Mutating an antibody Fv against a Gemmataceae DUF4177 domain-containing protein

The starting design is an antibody Fv of 234 residues, modelled against a helix of a DUF4177 domain-containing protein from Gemmataceae. All structures and binding outcomes here are computed predictions, and none comes from an assay.

Target sequence: MLRYEYKVLTFYPRGLLLGSKLDTDKMEQVLNEWAEEGWRVLSIFTTQQHYSGTRQVVVILERPRSL

Starting design: VH: EVQLLESGPELVRLGASVKVSCKASGYDFTSSSMYWVKQSHGKSLEWIGYIKLLIDHTSYNQKFKGKATLTVDKSSSTAFMHLNSLTSEDSAVYYCARGDGLLFSSGGDHYWGQGTSVTVSS VL: DIVMTQAAPSVPVTPGESVSISCRSSKSIDDLEGPFYLYWFLQRPGQSPQLLIYRGSNRYSGVPDRFSGSGSGTAFTLRISKVEAEDVGVYYCMQNYMGKSTFGGGTKLDVK

HC and LC mark the binder's heavy and light chains, numbered sequentially along each chain rather than by an antibody scheme. CDR-H2 supplies most of the starting interface. HC L54 rests on target Q29 and V30, and HC I55 lies against target V30, E33 and W34. HC K52 forms salt bridges with target E33, E36 and E37. HC Y50 and H57 both hydrogen bond to target E37, with the histidine also touching target W34. From the CDR3 loops, the backbones of HC L102 and LC G99 hydrogen bond to target E36, while LC M98 sits against target G38.

Each candidate is made from the parent sequence, meaning the best design so far, and is compared with it.

Candidate 1. With HC L54W/I55Y, the predicted association with the target deteriorates sharply. In the parent, these aliphatic side chains cover the helix at target Q29, V30, E33 and W34. The variant has no reliable pose, so its contacts are unknown. Adjacent large rings may crowd the helix, but neither mutation can be blamed separately. The parent sequence stays.

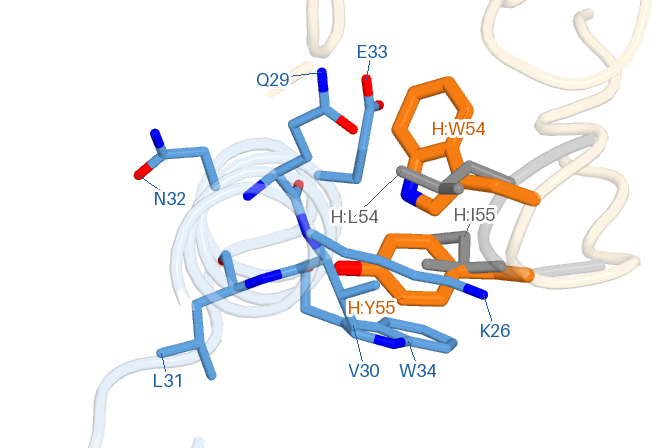
HC L54W/I55Y overlaid on the parent's pose near target Q29, V30, E33 and W34, with old side chains gray, new ones orange and target residues blue. Here and below, any dashes link polar atoms that lie close in one sampled model; the text counts only contacts that most of the models share.

Candidate 2. The binder with HC I55Q and LC M98I is a much weaker predicted hit than the parent. Glutamine puts a polar amide where isoleucine meets target V30 and W34, and a branched side chain replaces the flexible methionine beside target G38. Either could spoil the fit, though the model cannot place the variant with confidence. Both mutations are dropped.

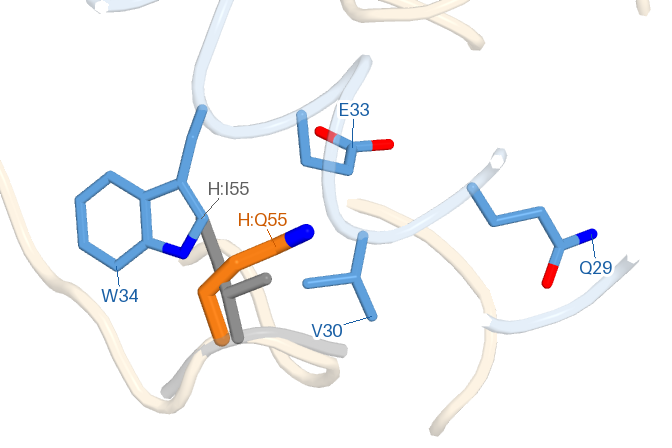
HC I55Q overlaid on the parent's pose, with target Q29, V30, E33 and W34.

Candidate 3. The HC I55L/S59G variant's computed affinity decreases steeply. Leucine keeps the hydrophobic character facing target V30 and W34 but branches at a different carbon. HC S59 only grazes target E37, so glycine might act by loosening the binder's backbone. No dependable pose emerges to distinguish these ideas, and the parent is retained.

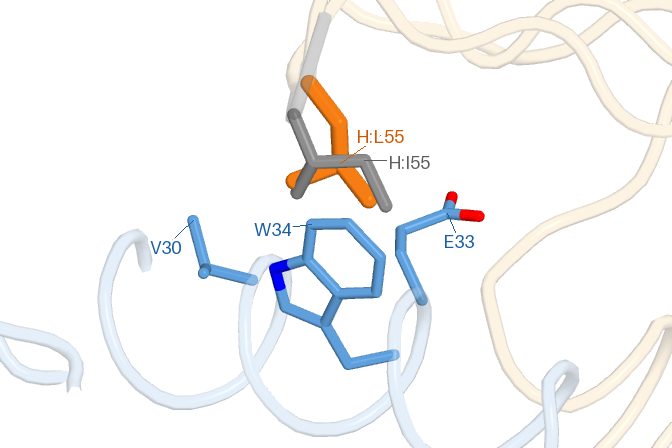
HC I55L beside target V30, E33 and W34.

Candidate 4. Grafting HC H57R/G99T onto the parent sequence greatly loosens its modelled grip. HC H57 lies against target W34 and hydrogen bonds to target E37, whereas HC G99 has no persistent contact. Arginine suits an acidic surface in charge, but may not fit where the compact ring does, and threonine could disturb CDR-H3. The new contacts are unresolved, and neither mutation is kept.

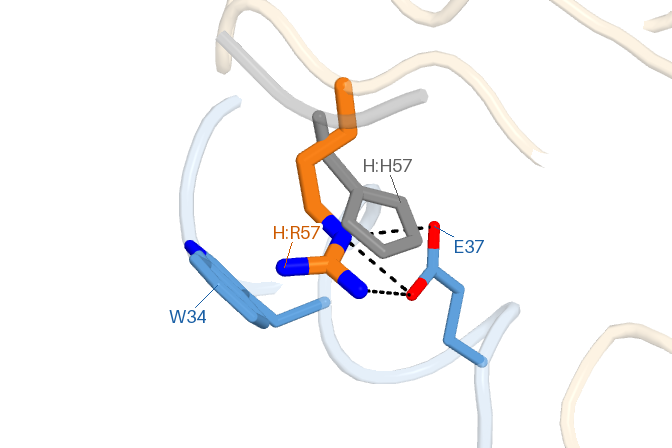
HC H57R beside target W34 and E37.

Candidate 5. According to the prediction, HC I55V/L102H makes the binder worse at holding the target. Valine offers less surface to target V30, E33 and W34, and histidine replaces a leucine resting on target E36. The hydrogen bond from HC L102 uses its backbone and could in principle survive, but the pose is too uncertain to tell. The parent stands.

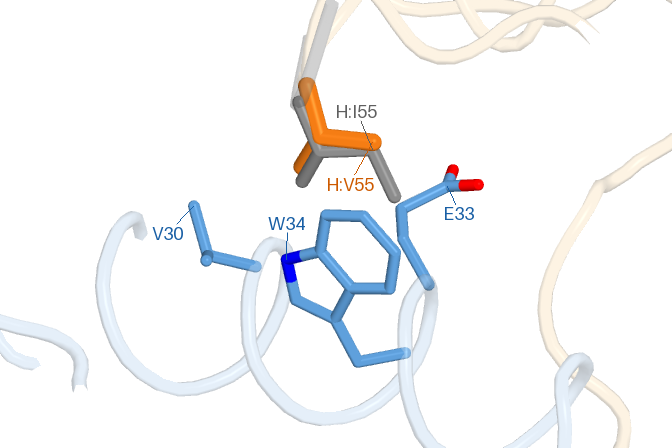
HC I55V with target V30, E33 and W34.

Candidate 6. The HC I55L/G101R variant shows poorer predicted binding. HC G101 brushes target E33 and E36, so arginine brings positive charge near acidic groups, yet no trustworthy pose results. Leucine at HC 55 again accompanies a loss, which suggests that side-chain shape matters there, although the partner mutations may contribute. The parent is unchanged.

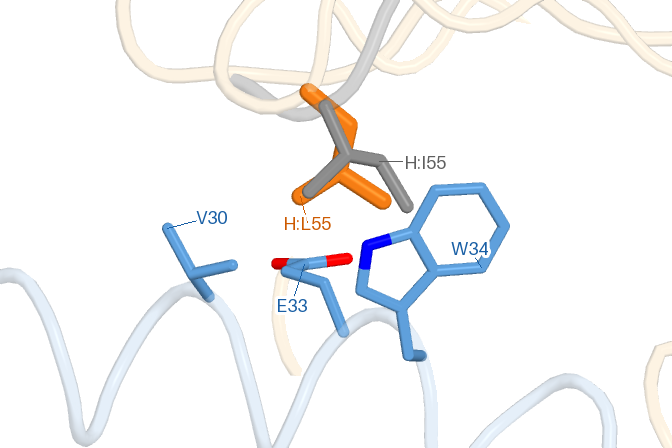
HC I55L facing target V30, E33 and W34.

Candidate 7. With HC Y50H, the modelled association with the target improves. Tyrosine both presses against target E37 and hydrogen bonds to it, while the smaller histidine keeps just the hydrogen bond. HC K52 also loses its bond to the backbone of target E33. These contacts do not explain the gain, though a shorter polar side chain may sit more easily beside the glutamate. HC Y50H enters the parent sequence.

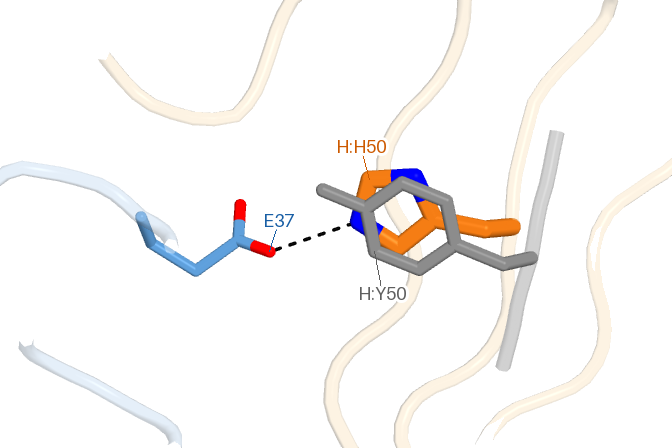
HC Y50H beside target E37.

Candidate 8. The binder with HC I55K is predicted to be a far weaker hit than the parent. This mutation isolates the isoleucine that lies against target V30, E33 and W34, and it leaves no reliable pose. Although lysine could in principle pair with target E33, the site appears to depend on a close hydrophobic fit. The parent keeps HC I55.

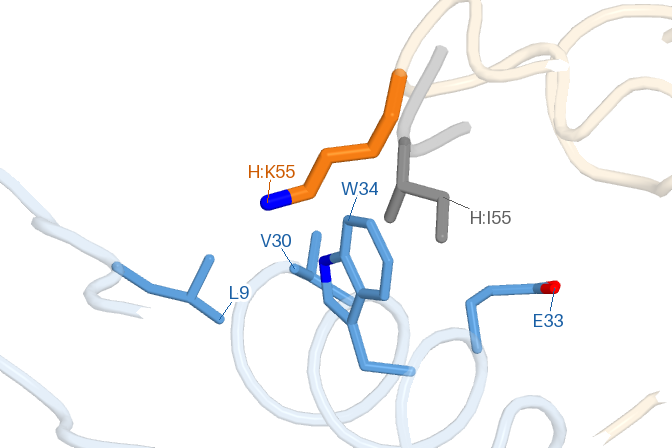
HC I55K overlaid on the parent's pose, with target L9, V30, E33 and W34.

Candidate 9. The HC H50R/H57V variant's predicted affinity is roughly maintained. Arginine exchanges the histidine's hydrogen bond to target E37 for salt bridges with target E36 and E37, and valine still touches target W34 and E37. HC S33 and Y35 gain hydrogen bonds to target E33 and E36, respectively, while LC M98 loses contact with target R63. The added polar contacts bring no clear benefit, perhaps because burying charged groups has a cost. The parent stays.

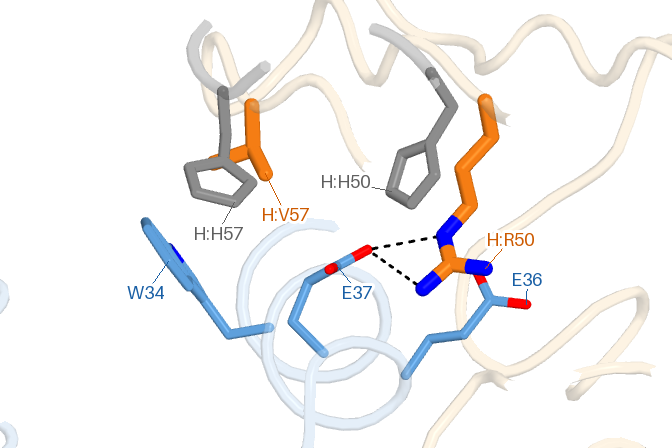
HC H50R/H57V with target W34, E36 and E37.

Candidate 10. Grafting HC H50Y/L54V onto the parent sequence loosens its predicted grip. Tyrosine restores its earlier contacts with target E37, and valine still reaches target Q29 and E33 but no longer V30. Elsewhere, HC K52 regains its bond to the target E33 backbone, HC L102 settles against target E36, and LC M98 leaves target R63. Undoing a favorable mutation could itself account for the loss, so the valine's share is unclear. Neither is carried forward.

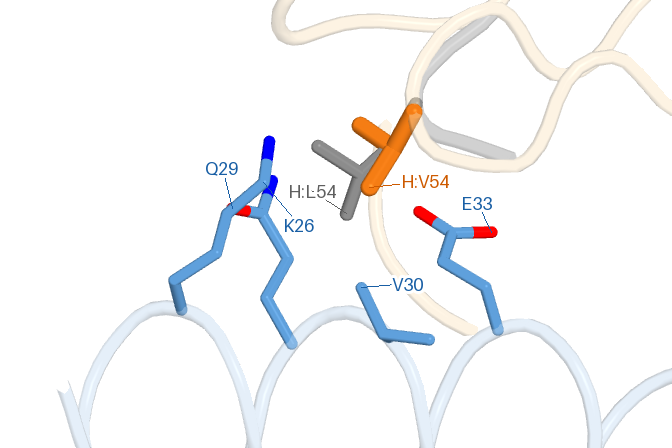
HC L54V with target K26, Q29, V30 and E33.

Candidate 11. According to the prediction, HC S59Y/F104A makes the binder much worse at holding the target. Both original residues make only glancing contact, the serine with target E37 and the phenylalanine with target N32 and E36. Such light contacts do not explain so large a loss, and the variant cannot be placed reliably. Crowding by tyrosine or lost support for CDR-H3 is possible. The parent is retained.

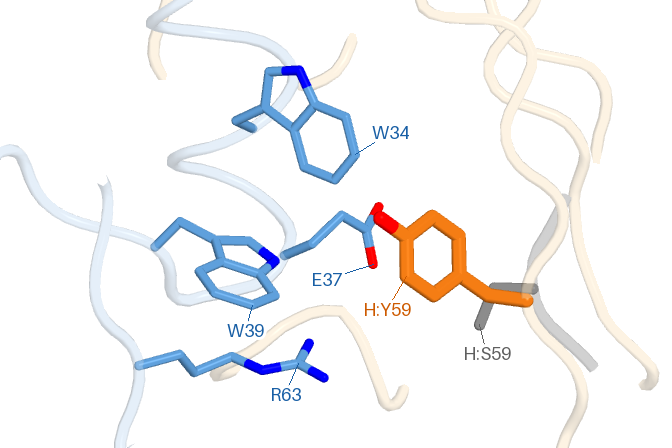
HC S59Y near target W34, E37, W39 and R63.

Candidate 12. The LC M98Q/K100R variant shows better computed binding. Glutamine preserves methionine's contacts with target G38 and R63 and adds a hydrogen bond to the backbone of target P64. Neither lysine nor arginine at LC 100 engages the target consistently. An amide of similar reach that satisfies a backbone group is the likelier explanation, although it is not tested alone. Both mutations join the parent sequence.

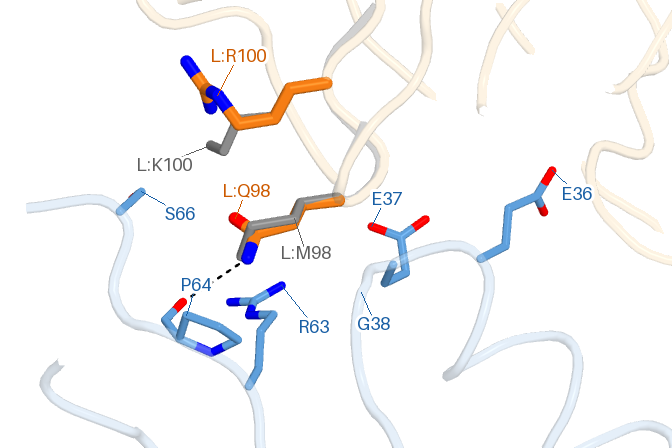
LC M98Q/K100R with target E36, E37, G38, R63, P64 and S66.

Candidate 13. With HC K52H, the predicted association deteriorates severely. Lysine reaches into the acidic cluster of target E33, E36 and E37 and forms salt bridges there. Histidine is shorter and mostly uncharged at neutral pH, and the variant has no settled pose. This single mutation suggests that the site needs lysine's charge, its reach, or both. The parent keeps HC K52.

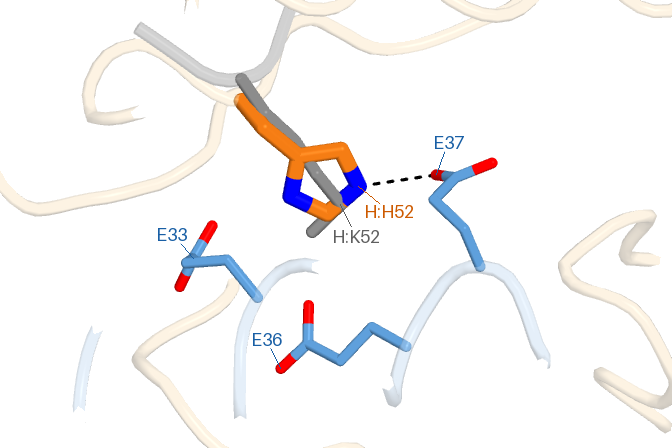
HC K52H facing target E33, E36 and E37.

Candidate 14. The binder with HC L54N and LC G99E is a far weaker computed hit than the parent. Asparagine replaces the hydrophobic cover over target Q29, V30 and E33. LC G99 bonds backbone to backbone with target E36, so glutamate there may introduce both crowding and charge repulsion. With no dependable pose, the effects cannot be separated, and both mutations are discarded.

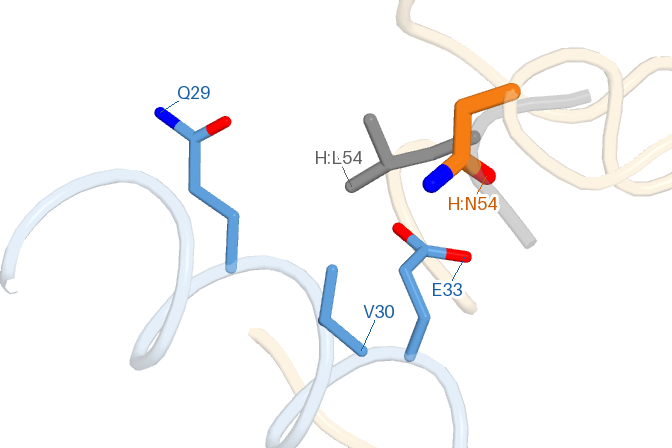
HC L54N overlaid on the parent's pose, with target Q29, V30 and E33.

Candidate 15. The HC S31R/L54F variant's modelled affinity increases. Where serine has no lasting contact, arginine hydrogen bonds to target Q29 through both backbone and side chain. Phenylalanine retains leucine's contacts with target Q29, V30 and E33 and extends to target K26. HC F104 also comes to rest on target E36, while HC K52 loses its salt bridge to target E33. Wider coverage of the helix plausibly outweighs that loss, with the credit belonging to the pair. Both mutations are carried forward.

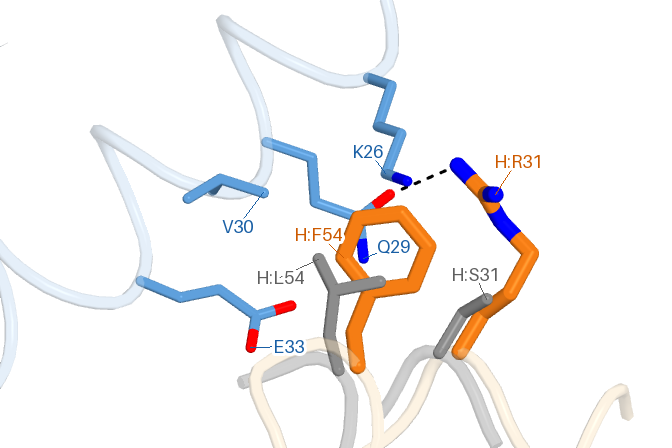
HC S31R/L54F with target K26, Q29, V30 and E33.

Candidate 16. Grafting HC F54N/I55N onto the parent sequence drastically loosens its predicted grip. The parent's side chains cover target K26, Q29, V30, E33 and W34. Small polar amides probably cannot replace that hydrophobic surface, and the model finds no convincing placement for the variant. The parent stands.

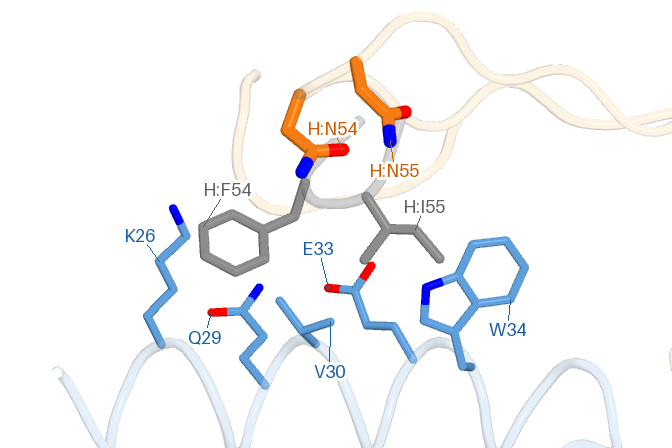
HC F54N/I55N overlaid on the parent's pose, with target K26, Q29, V30, E33 and W34.

Candidate 17. According to the prediction, LC I29S/E33P makes the binder better at holding the target. Neither original CDR-L1 residue makes a sustained contact, nor does the new serine, but proline lies against target L2 and P64. Its ring offers nonpolar surface and may stiffen the loop, and removing a negative charge may help near this acidic site. An indirect contribution from serine remains possible. Both mutations are kept.

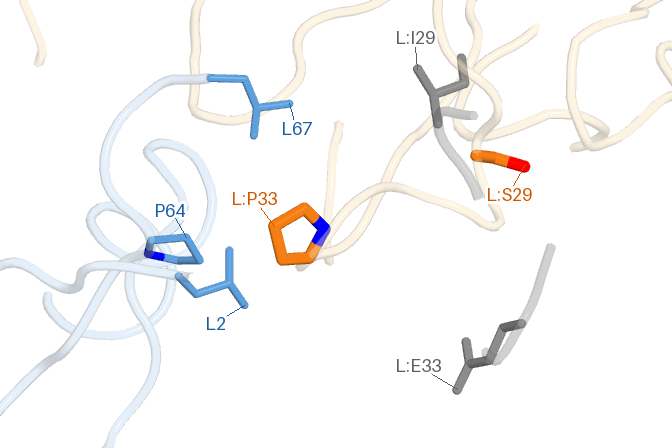
LC I29S/E33P with the earlier binder overlaid on the new pose, near target L2, P64 and L67.

Candidate 17 is the best design overall, carrying HC S31R/Y50H/L54F and LC I29S/E33P/M98Q/K100R. Its predicted binding is far better than that of the starting design, and its interface is modelled with confidence.

Final design: VH: EVQLLESGPELVRLGASVKVSCKASGYDFTRSSMYWVKQSHGKSLEWIGHIKLFIDHTSYNQKFKGKATLTVDKSSSTAFMHLNSLTSEDSAVYYCARGDGLLFSSGGDHYWGQGTSVTVSS VL: DIVMTQAAPSVPVTPGESVSISCRSSKSSDDLPGPFYLYWFLQRPGQSPQLLIYRGSNRYSGVPDRFSGSGSGTAFTLRISKVEAEDVGVYYCMQNYQGRSTFGGGTKLDVK

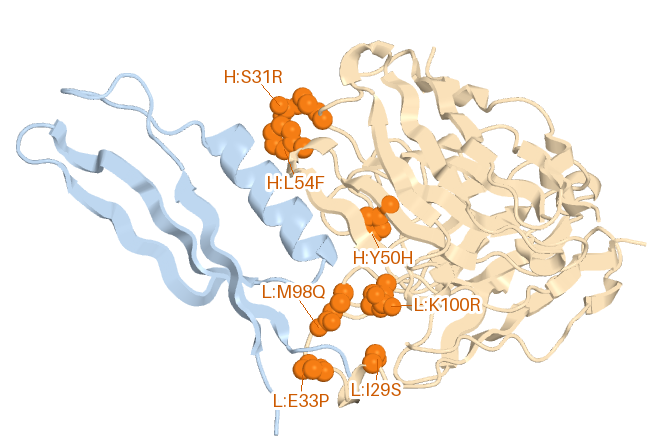
The whole final complex, with the target pale blue, the binder pale orange and side chains that differ from the start as orange spheres.

The predictions favor a binder that covers the hydrophobic part of the target helix and pairs with the glutamates beside it. CDR-H2 carries the core, with phenylalanine at HC 54 over target K26, Q29, V30 and E33, isoleucine at HC 55 against target V30 and W34, and a long, positive lysine at HC 52 reaching target E36 and E37. Histidines at HC 50 and 57 supply hydrogen bonds to target E37, although arginine and valine together do about as well. Of these preferences, those at HC 50, 52 and 55 have support from single mutations.

Around that core, the favored design has an arginine at HC 31 bonding to target Q29, hydrophobic HC L103 and F104 against target E36, and a glycine at LC 99 meeting that glutamate's backbone. A glutamine at LC 98 and a proline at LC 33 extend the interface to target P64. These choices rest on paired mutations or modelled contacts, so each is less certain.

The predictions argue against histidine at HC 52 and against replacing HC I55, since every candidate that replaces it loses ground, even with leucine or valine. With the caution due to paired mutations, they also disfavor a small or polar residue at HC 54, bulky rings at both HC 54 and 55, and an acidic side chain at LC 99.